The binder covers a mostly helical surface of an HK97 gp10 family phage protein, where helices from both ends of the target chain present nonpolar side chains among charged ones. The binder is an 87-residue minibinder with three helices.

Target sequence: MSVKIEGIDSVRRVLSDLLPSEARLLTRQTTKDVAQAIVDQATPLMPVDQGDLVRSTKARQEKDKDGVGQASVRVEKRAFYWRFLEYGDGPDGIEYAFFARARELVMSNIDEVATRAFVRRLAARIQKVAGR

Starting binder: MTKIFKFMKALARLANYYEKTGPKSFKKNFKKDKEAQKLFNDALIPLAIVLKKISDEELKELFIEQLKKVFKIYKKMKKKAKEEEKQ

In silico complex, binder last:
């Protein structure tokens, strides 16, 4: 006799039936999307005349740790000076704090940010597998 | 601490165990396999907490809907794999 269960039990069935590679891919993509959210929050906070810094700030997929995806926010070497602007050691003396503030914004709402990213990636995978 | 990352870590561990054990053995023995039950609950508990904490009701509904769709796709793929295994 099967019991019809909504919500949490449907999730239980899906988790037990996912293929291992699908689960790992989704977690890797989600982790990178969270890093990208930090980038997206940081770039509007950078000085308006720093186009090279904006273009040089990237979310990067890192080596997995214990099968779990890792990601980071990196600044390419072209904008090596970013630390002076971040900490207020630049020519205008202003502490822009673009990474500190962006990280706080994302991390204060991390469950919703990461869940939205996970759901988006899951939906995209479902569409591809269903042939559309 | 972040519950969504606890969920994703637990999901990866469950997936590794599932692959190691094999899908048929995992499902057949689940009721008596304490390690499988623990790994499964390690994923479910943080997921349930995340779903309760999310204030965006549309996101919750979308998440649950996508998980239900994955279940339907899995059943379809399992049926296909069973047919190919016979040949």
């Amino acid at each position: 006799m099967s019991v019809k269960i909504e919500g949490i039990d449907s999730v239980r069935r899906v988790l037990s039936d996912l293929l291992p590679s699908e689960a790992r891919l989704l977690t890797r993509q989600t982790t990178k999307d969270v890093a990208q959210a930090i980038v997206d929050q940081a770039t509007p906070l950078m000085p308006v005349d720093q186009g090279d810094l904006v273009r040089s700030t990237k979310a990067r997929q890192e080596k997995d740790k214990d099968g779990v995806g890792q990601a980071s926010v990196r600044v390419e070497k072209r904008a090596f000076y970013w630390r002076f602007l971040e900490y207020g050691d630049g020519p205008d003396g202003i502490e822009y704090a673009f990474f500190a503030r962006a990280r706080e914004l994302v991390m204060s709402n991390i469950d919703e940010v990461a869940t939205r990213a996970f759901v988006r990636r899951l939906a995209a995978r479902i569409q591809k597998v269903a042939g559309r | 601490m972040t519950k969504i990352f606890k969920f994703m870590k637990a999901l990866a561990r469950l997936a590794n165990y599932y692959e190691k054990t094999g899908p048929k053995s995992f499902k057949k023995n689940f009721k008596k396999d304490k390690e499988a039950q623990k790994l499964f609950n390690d994923a479910l508990i943080p997921l349930a907490i995340v779903l309760k904490k999310i204030s965006d009701e549309e996101l919750k509904e979308l998440f649950i809907e996508q998980l239900k769709k994955v279940f339907k796709i899995y059943k379809k793929m399992k049926k296909k794999a069973k047919e190919e295994e016979k040949q």

Every structure and binding outcome here is predicted, and none is measured. Substitutions are always in the binder, and each candidate is compared with the parent sequence, the best design so far.

Problem: Consider A12G with F40I. Does the pair raise, lower, or preserve predicted binding?

Solution: It raises it greatly, and both are carried forward. In helix 2, F40 lies against target R12 and L15, whereas I40 meets L15 and S16. Binder N41 gains a hydrogen bond to target R12, perhaps because the smaller neighbour leaves room. Position 12 only grazes the target either way, though neither substitution can be credited alone.

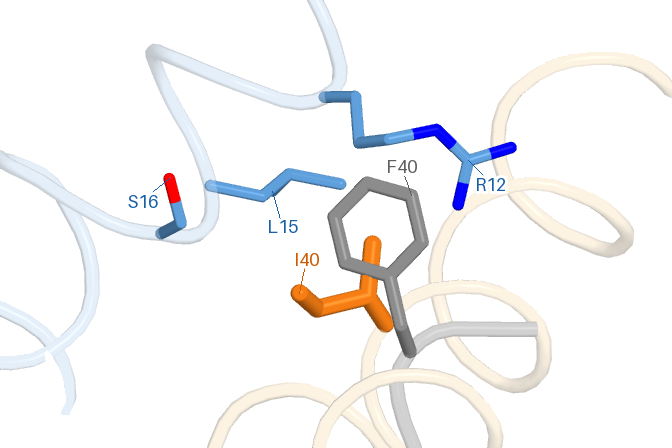
F40I beside target R12, L15 and S16, with the old side chain gray, the new one orange and target residues blue. Dashes in these pictures mark polar contacts in a single prediction; some don't hold up in repeat predictions, and the text doesn't count them.

Problem: Tag the F5L and L67E candidate as better, worse, or a tie.

Solution: Far worse in the prediction, with no dependable placement on the target. Binder F5 in helix 1 rests on target I110, and L67 in helix 3 brushes target V14. Losing the ring or bringing a charge to a nonpolar patch could be responsible.

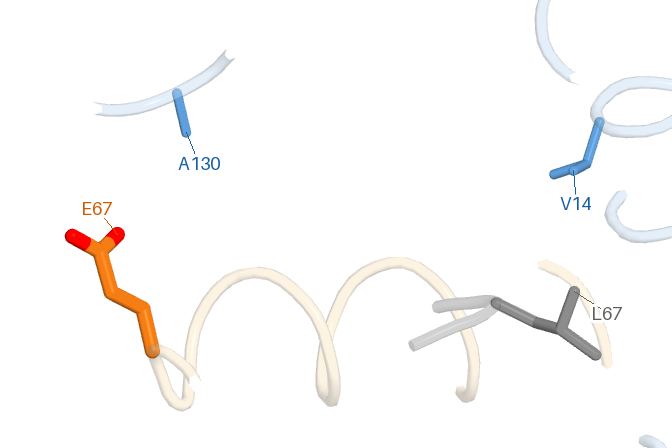
L67E overlaid on the parent pose, with target V14 and A130.

Problem: Do I4A and V70T make the association less stable?

Solution: Yes, it is predicted to be much less stable, and no convincing complex emerges. In the parent sequence, I4 nestles against target D111, A114 and T115, and V70 against target V14, L18 and I126. Both substitutions remove nonpolar surface, a plausible cause.

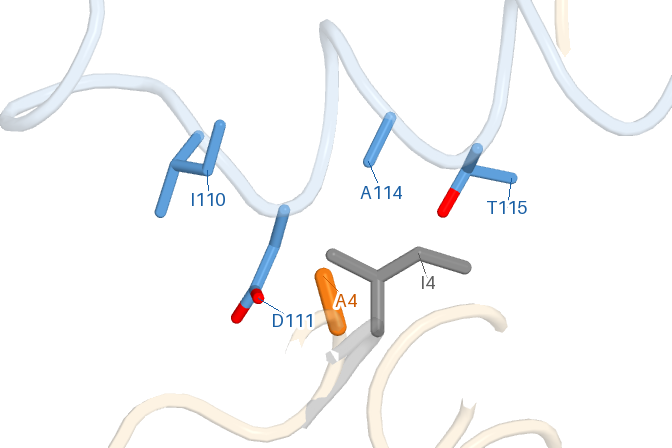
I4A with target I110, D111, A114 and T115.

Problem: Can you tell whether binding gets worse or better with F30V and D56K?

Solution: Much worse, the prediction says, and the pose is uncertain. Both are loop residues: F30 touches target S16, and D56 forms a salt bridge with target R116. Lysine would turn that attraction into repulsion, which may contribute.

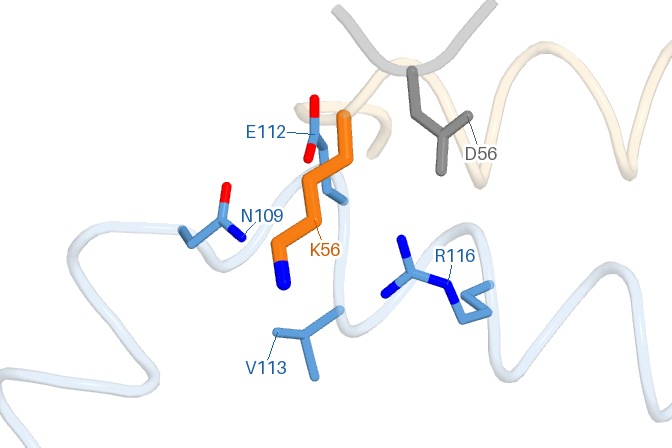
D56K overlaid on the parent pose, with target E112 and R116.

Problem: Relative to the parent sequence, would K27R and Y74M be expected to raise or lower binding?

Solution: Raise it, most likely, and both are kept. In helix 3, Y74 contacts target R13 and hydrogen-bonds to D17, while M74 lies against V14 and D17. Flexible, nonpolar methionine may suit the valine better. In the binder's loop, R27 gives up the lysine's contact with target D17, and elsewhere binder Y18 gains a hydrogen bond to the backbone of target S16.

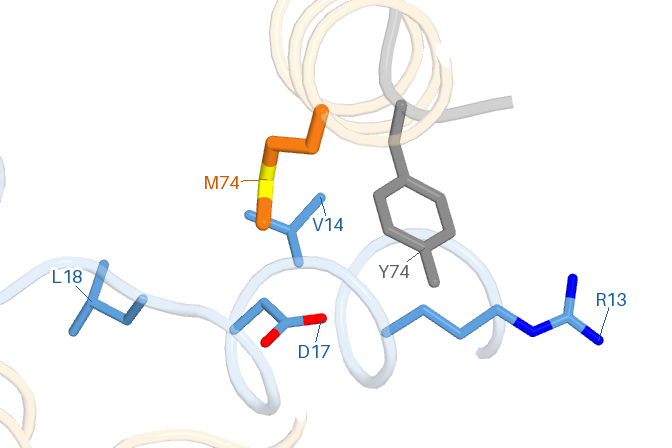
Y74M with target R13, V14, D17 and L18.

Problem: Estimate whether F30M with L44K improves, impairs, or maintains binding.

Solution: It is predicted to impair it severely. L44 in helix 2 sits among target I8, V11, R12 and L15. Lysine keeps only the packing with I8 and brings its positive charge near R12, probably a poor match. Binder M30 also has less contact with target S16 than F30 does.

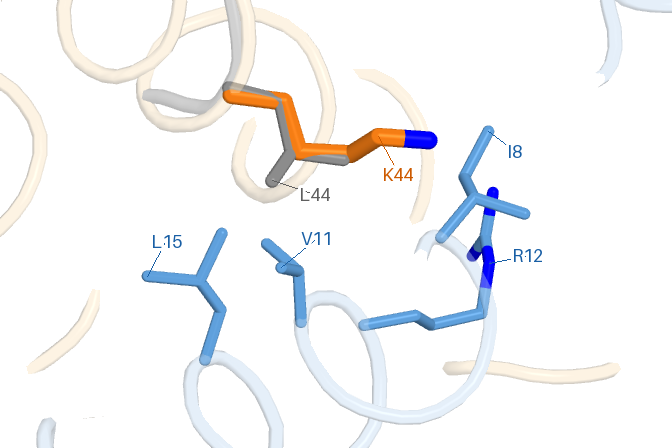
L44K with target I8, V11, R12 and L15.

Problem: Consider F7L with F63S. Is predicted binding raised, lowered, or preserved?

Solution: Preserved, so the parent sequence stays. Binder L7 still meets target F118, but S63 loses the phenylalanine's contacts with target T115, F118 and V119. The binder shifts and its I4 reaches target F118, which may compensate, though the contacts do not fully explain the tie.

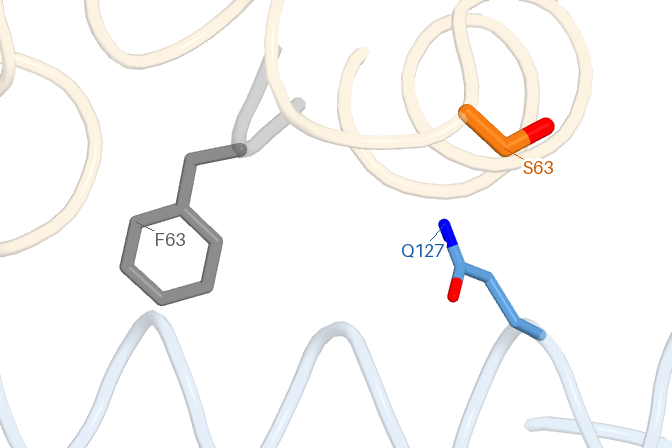
F63S with target Q127, the parent binder overlaid on the new pose.

Problem: Which tag fits I4V with K78Y: better, worse, or tie?

Solution: A predicted tie, and neither is kept. Binder V4 retains the packing against target D111, A114 and T115 but loses a backbone hydrogen bond. In helix 3, Y78 trades a salt bridge with target D17 for packing against D17 and L19 and hydrogen bonds to the target backbone, apparently an even exchange.

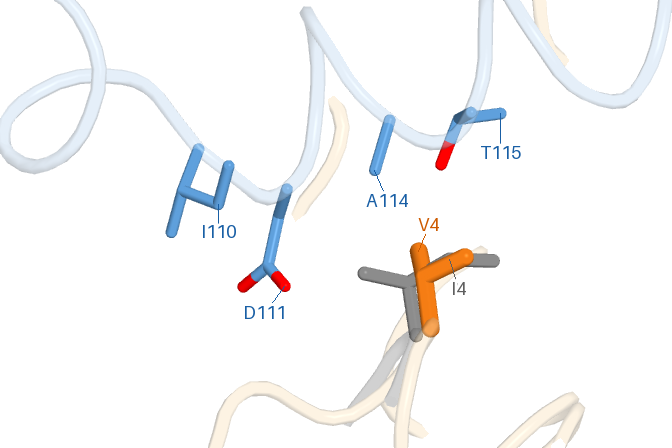
I4V with target I110, D111, A114 and T115.

Problem: Do K52S and I54L destabilize the association?

Solution: Yes, the modelled association is far less stable, with no reliable pose. K52 in helix 2 touches target V3, and the loop residue I54 fits against target E112 and T115. Serine shortens the reach and leucine moves a branch point, but the contacts cannot say which matters.

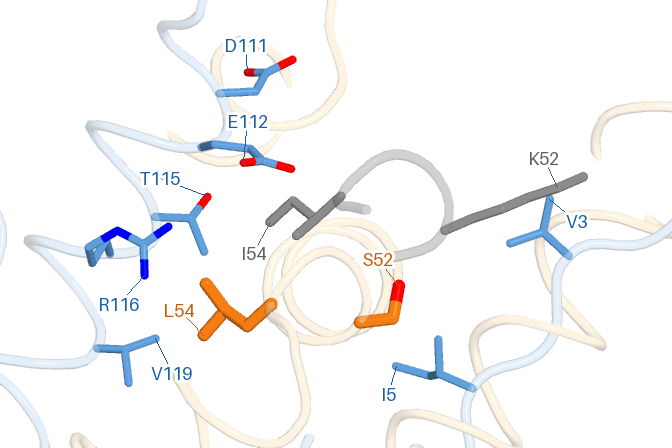
I54L and K52S overlaid on the parent pose, with target V3, E112 and T115.

Problem: Would you expect binding to get worse or better with I64D and Q66E?

Solution: Much worse, by prediction. In helix 3, Q66 lies along target L122, A123 and I126, and E66 loses those contacts as the binder shifts. Charge probably suits that nonpolar stretch poorly. Binder position 64 goes from grazing target E6 to a salt bridge with R132, without rescuing the candidate.

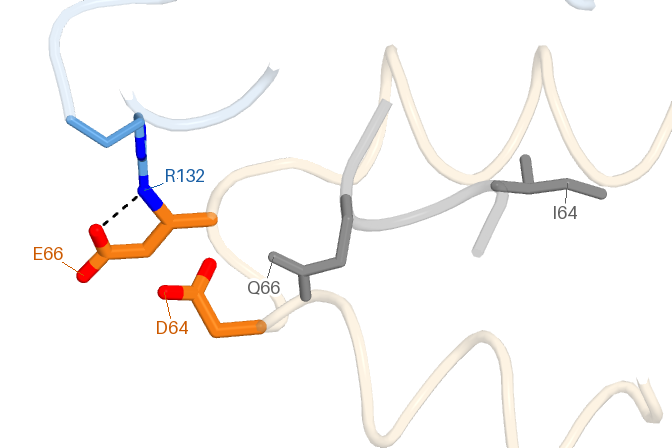
Q66E and I64D with target R132, the parent binder overlaid on the new pose.

Problem: Would A43W and L51I be expected to raise or lower binding?

Solution: Lower it sharply, most likely, and the binder finds no trustworthy position. In helix 2, A43 just reaches target L15, and L51 rests on target I5. Tryptophan may be too bulky here, although reshaping position 51 could also count.

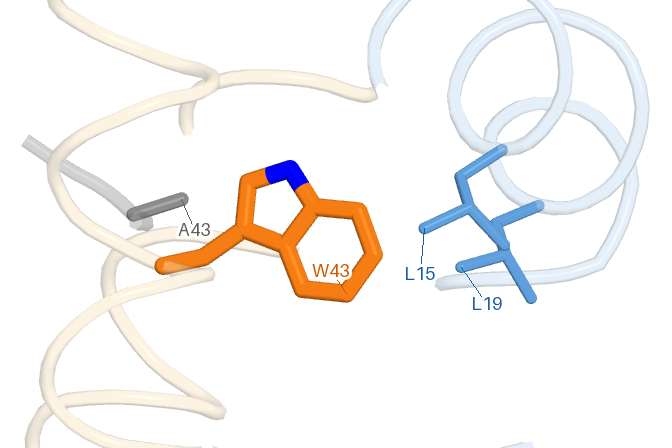
A43W with target L15 and L19.

Problem: Estimate whether L47F with F71A improves, impairs, or maintains binding.

Solution: It improves predicted binding, and both join the parent sequence. In helix 2, L47 hardly reaches target V11, whereas the larger F47 packs against it. In helix 3, A71 gives up the ring's packing with target R13 and V14, while binder A43 gains contact with target L15. Aromatic bulk may be more useful at 47 than at 71.

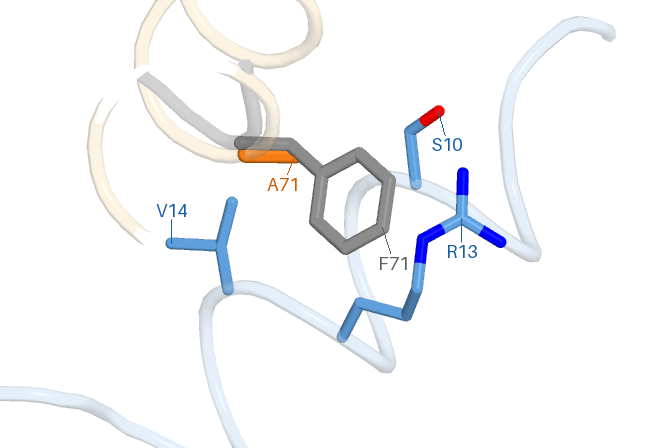
F71A with target S10, R13 and V14.

Problem: Consider V70A with K78V. Does this raise, lower, or preserve predicted binding?

Solution: It preserves it, and the parent sequence stands. Binder A70 keeps target I126 but loses V14, and V78 replaces the salt bridge to target D17 with simple packing. New contacts from binder I73 and M77 to target V129 and E22 may offset the losses.

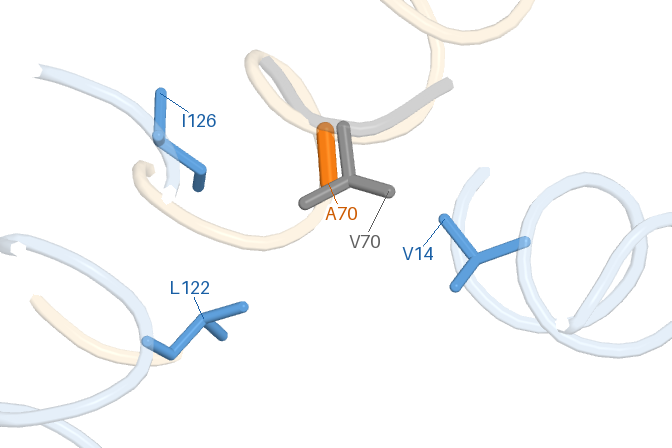
V70A with target V14, L122 and I126.

Problem: Tag V50L with K52E as better, worse, or a tie.

Solution: A tie in the prediction, so neither is adopted. In helix 2, position 50 goes from skimming target T115 to resting on D111. E52 forms a salt bridge with target K4, where K52 has no lasting contact. Binder P23 and K24 lose contacts with target D17 and S16, possibly cancelling the gains.

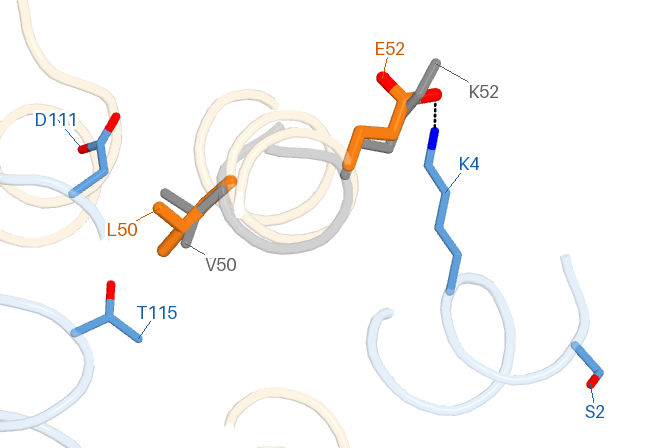
V50L and K52E with target S2, K4, D111 and T115.

Problem: Do K3Y and L14W make the association less stable?

Solution: Yes, much less stable as modelled. Binder position 3 keeps its backbone hydrogen bond to target D111. In helix 1, L14 covers target L15 and L18, but W14 meets S16 instead, and binder Y18 loses its hydrogen bonds to the target backbone. The large ring may push this region out of register.

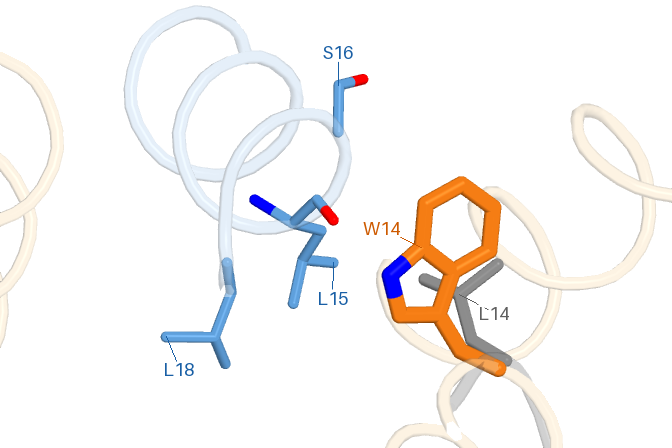
L14W with target L15, S16 and L18.

Problem: Can you say whether binding gets worse or better with E19L and F47L?

Solution: It is expected to get far worse. Leucine at 19 in helix 1 cannot make the glutamate's salt bridge with target R24, and leucine at 47 loses the ring's contact with target V11. Either loss could matter.

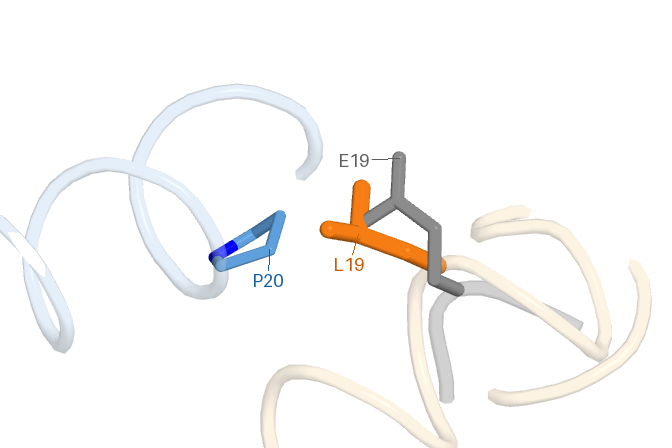
E19L with target P20, the parent binder overlaid on the new pose.

Problem: Against the parent sequence, should F5L and L59F raise or lower predicted binding?

Solution: Lower it greatly, leaving no credible pose. Binder F5 lies on target I110 and A114, and L59 in helix 3 fits against target T115, R116 and V119. One site may be underfilled or the other crowded. F5L again accompanies a large loss, but again with a partner.

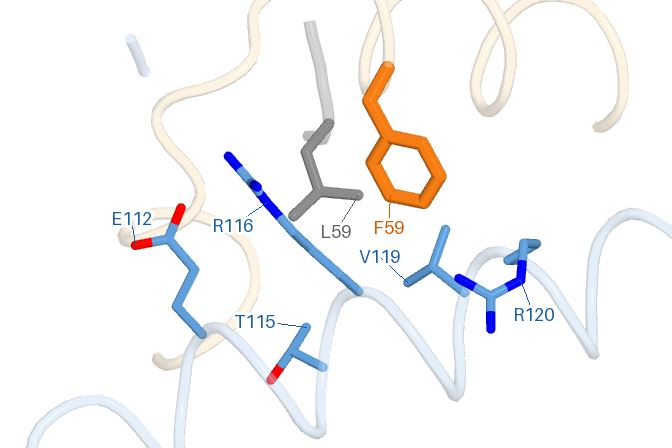
L59F with target T115, R116 and V119.

Problem: Estimate whether K24R with L44H improves, impairs, or maintains binding.

Solution: It heavily impairs computed binding. Binder H44 keeps target I8 and R12 but loses V11 and L15, suggesting that histidine, like lysine, is too polar here. In the loop, R24 loses the backbone hydrogen bonds that K24 makes to target S16 and D17.

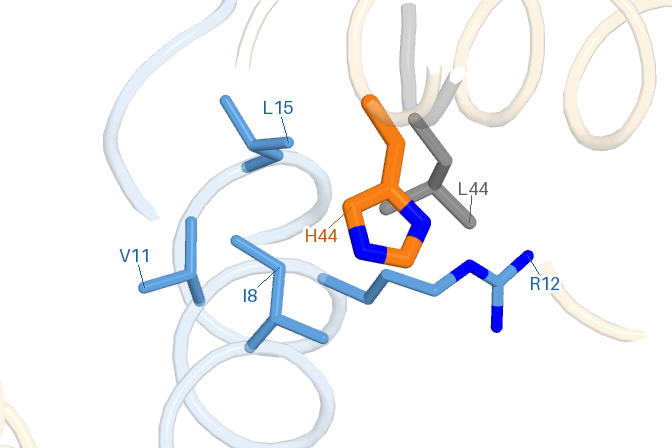
L44H with target I8, V11, R12 and L15.

Problem: Consider T2Y with L59H. Is predicted binding raised, lowered, or preserved?

Solution: Lowered, by a wide margin. Near the binder's N terminus, Y2 keeps target I110 and adds M107. Binder H59 hydrogen-bonds to target R116 but loses the leucine's packing with T115 and V119. As with phenylalanine, a flat ring may fit this site poorly.

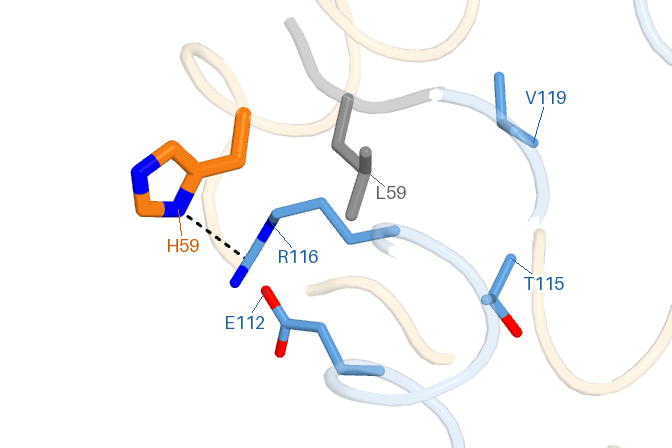
L59H with target E112, T115, R116 and V119.

The best design carries A12G, K27R, F40I, L47F, F71A and Y74M. It is predicted to bind far better than the starting binder, with a confidently modelled interface.

Final sequence: MTKIFKFMKALGRLANYYEKTGPKSFRKNFKKDKEAQKLINDALIPFAIVLKKISDEELKELFIEQLKKVAKIMKKMKKKAKEEEKQ

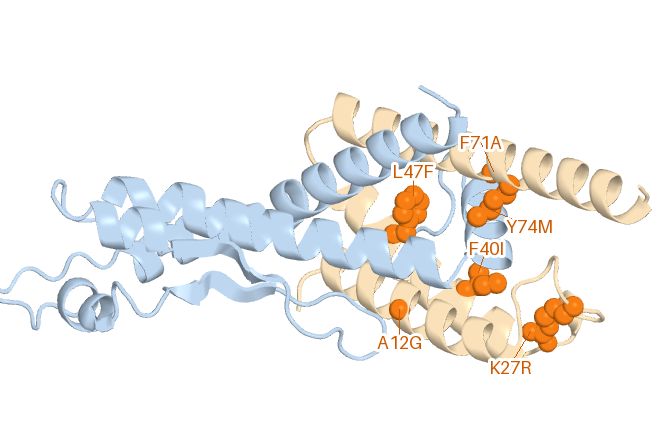
The final complex, with the target pale blue, the binder pale orange and side chains that differ from the start as orange spheres.

The predictions favor a binder that covers both nonpolar regions of this target with closely fitted side chains. Binder L14, I40, L44, F47 and M74 cover the stretch from target I8 to L18, while binder I4, F5, I54, L59 and a neutral Q66 follow the helix from target I110 to I126. Around them, the favored design pairs acidic E19 and D56 with target R24 and R116, and uses Y18 and the K24 backbone to hydrogen-bond near target S16.

Because substitutions come in pairs, each positional preference is an inference. Binder positions 7, 50, 63 and 78 appear tolerant, as do valine at 4, glutamate at 52 and alanine at 70. The predictions argue against polar or charged residues at 44, acids at 66 and 67, a positive charge at 56, rings at 59, tryptophan at 14 or 43, and shrinking F5 or F47 to leucine.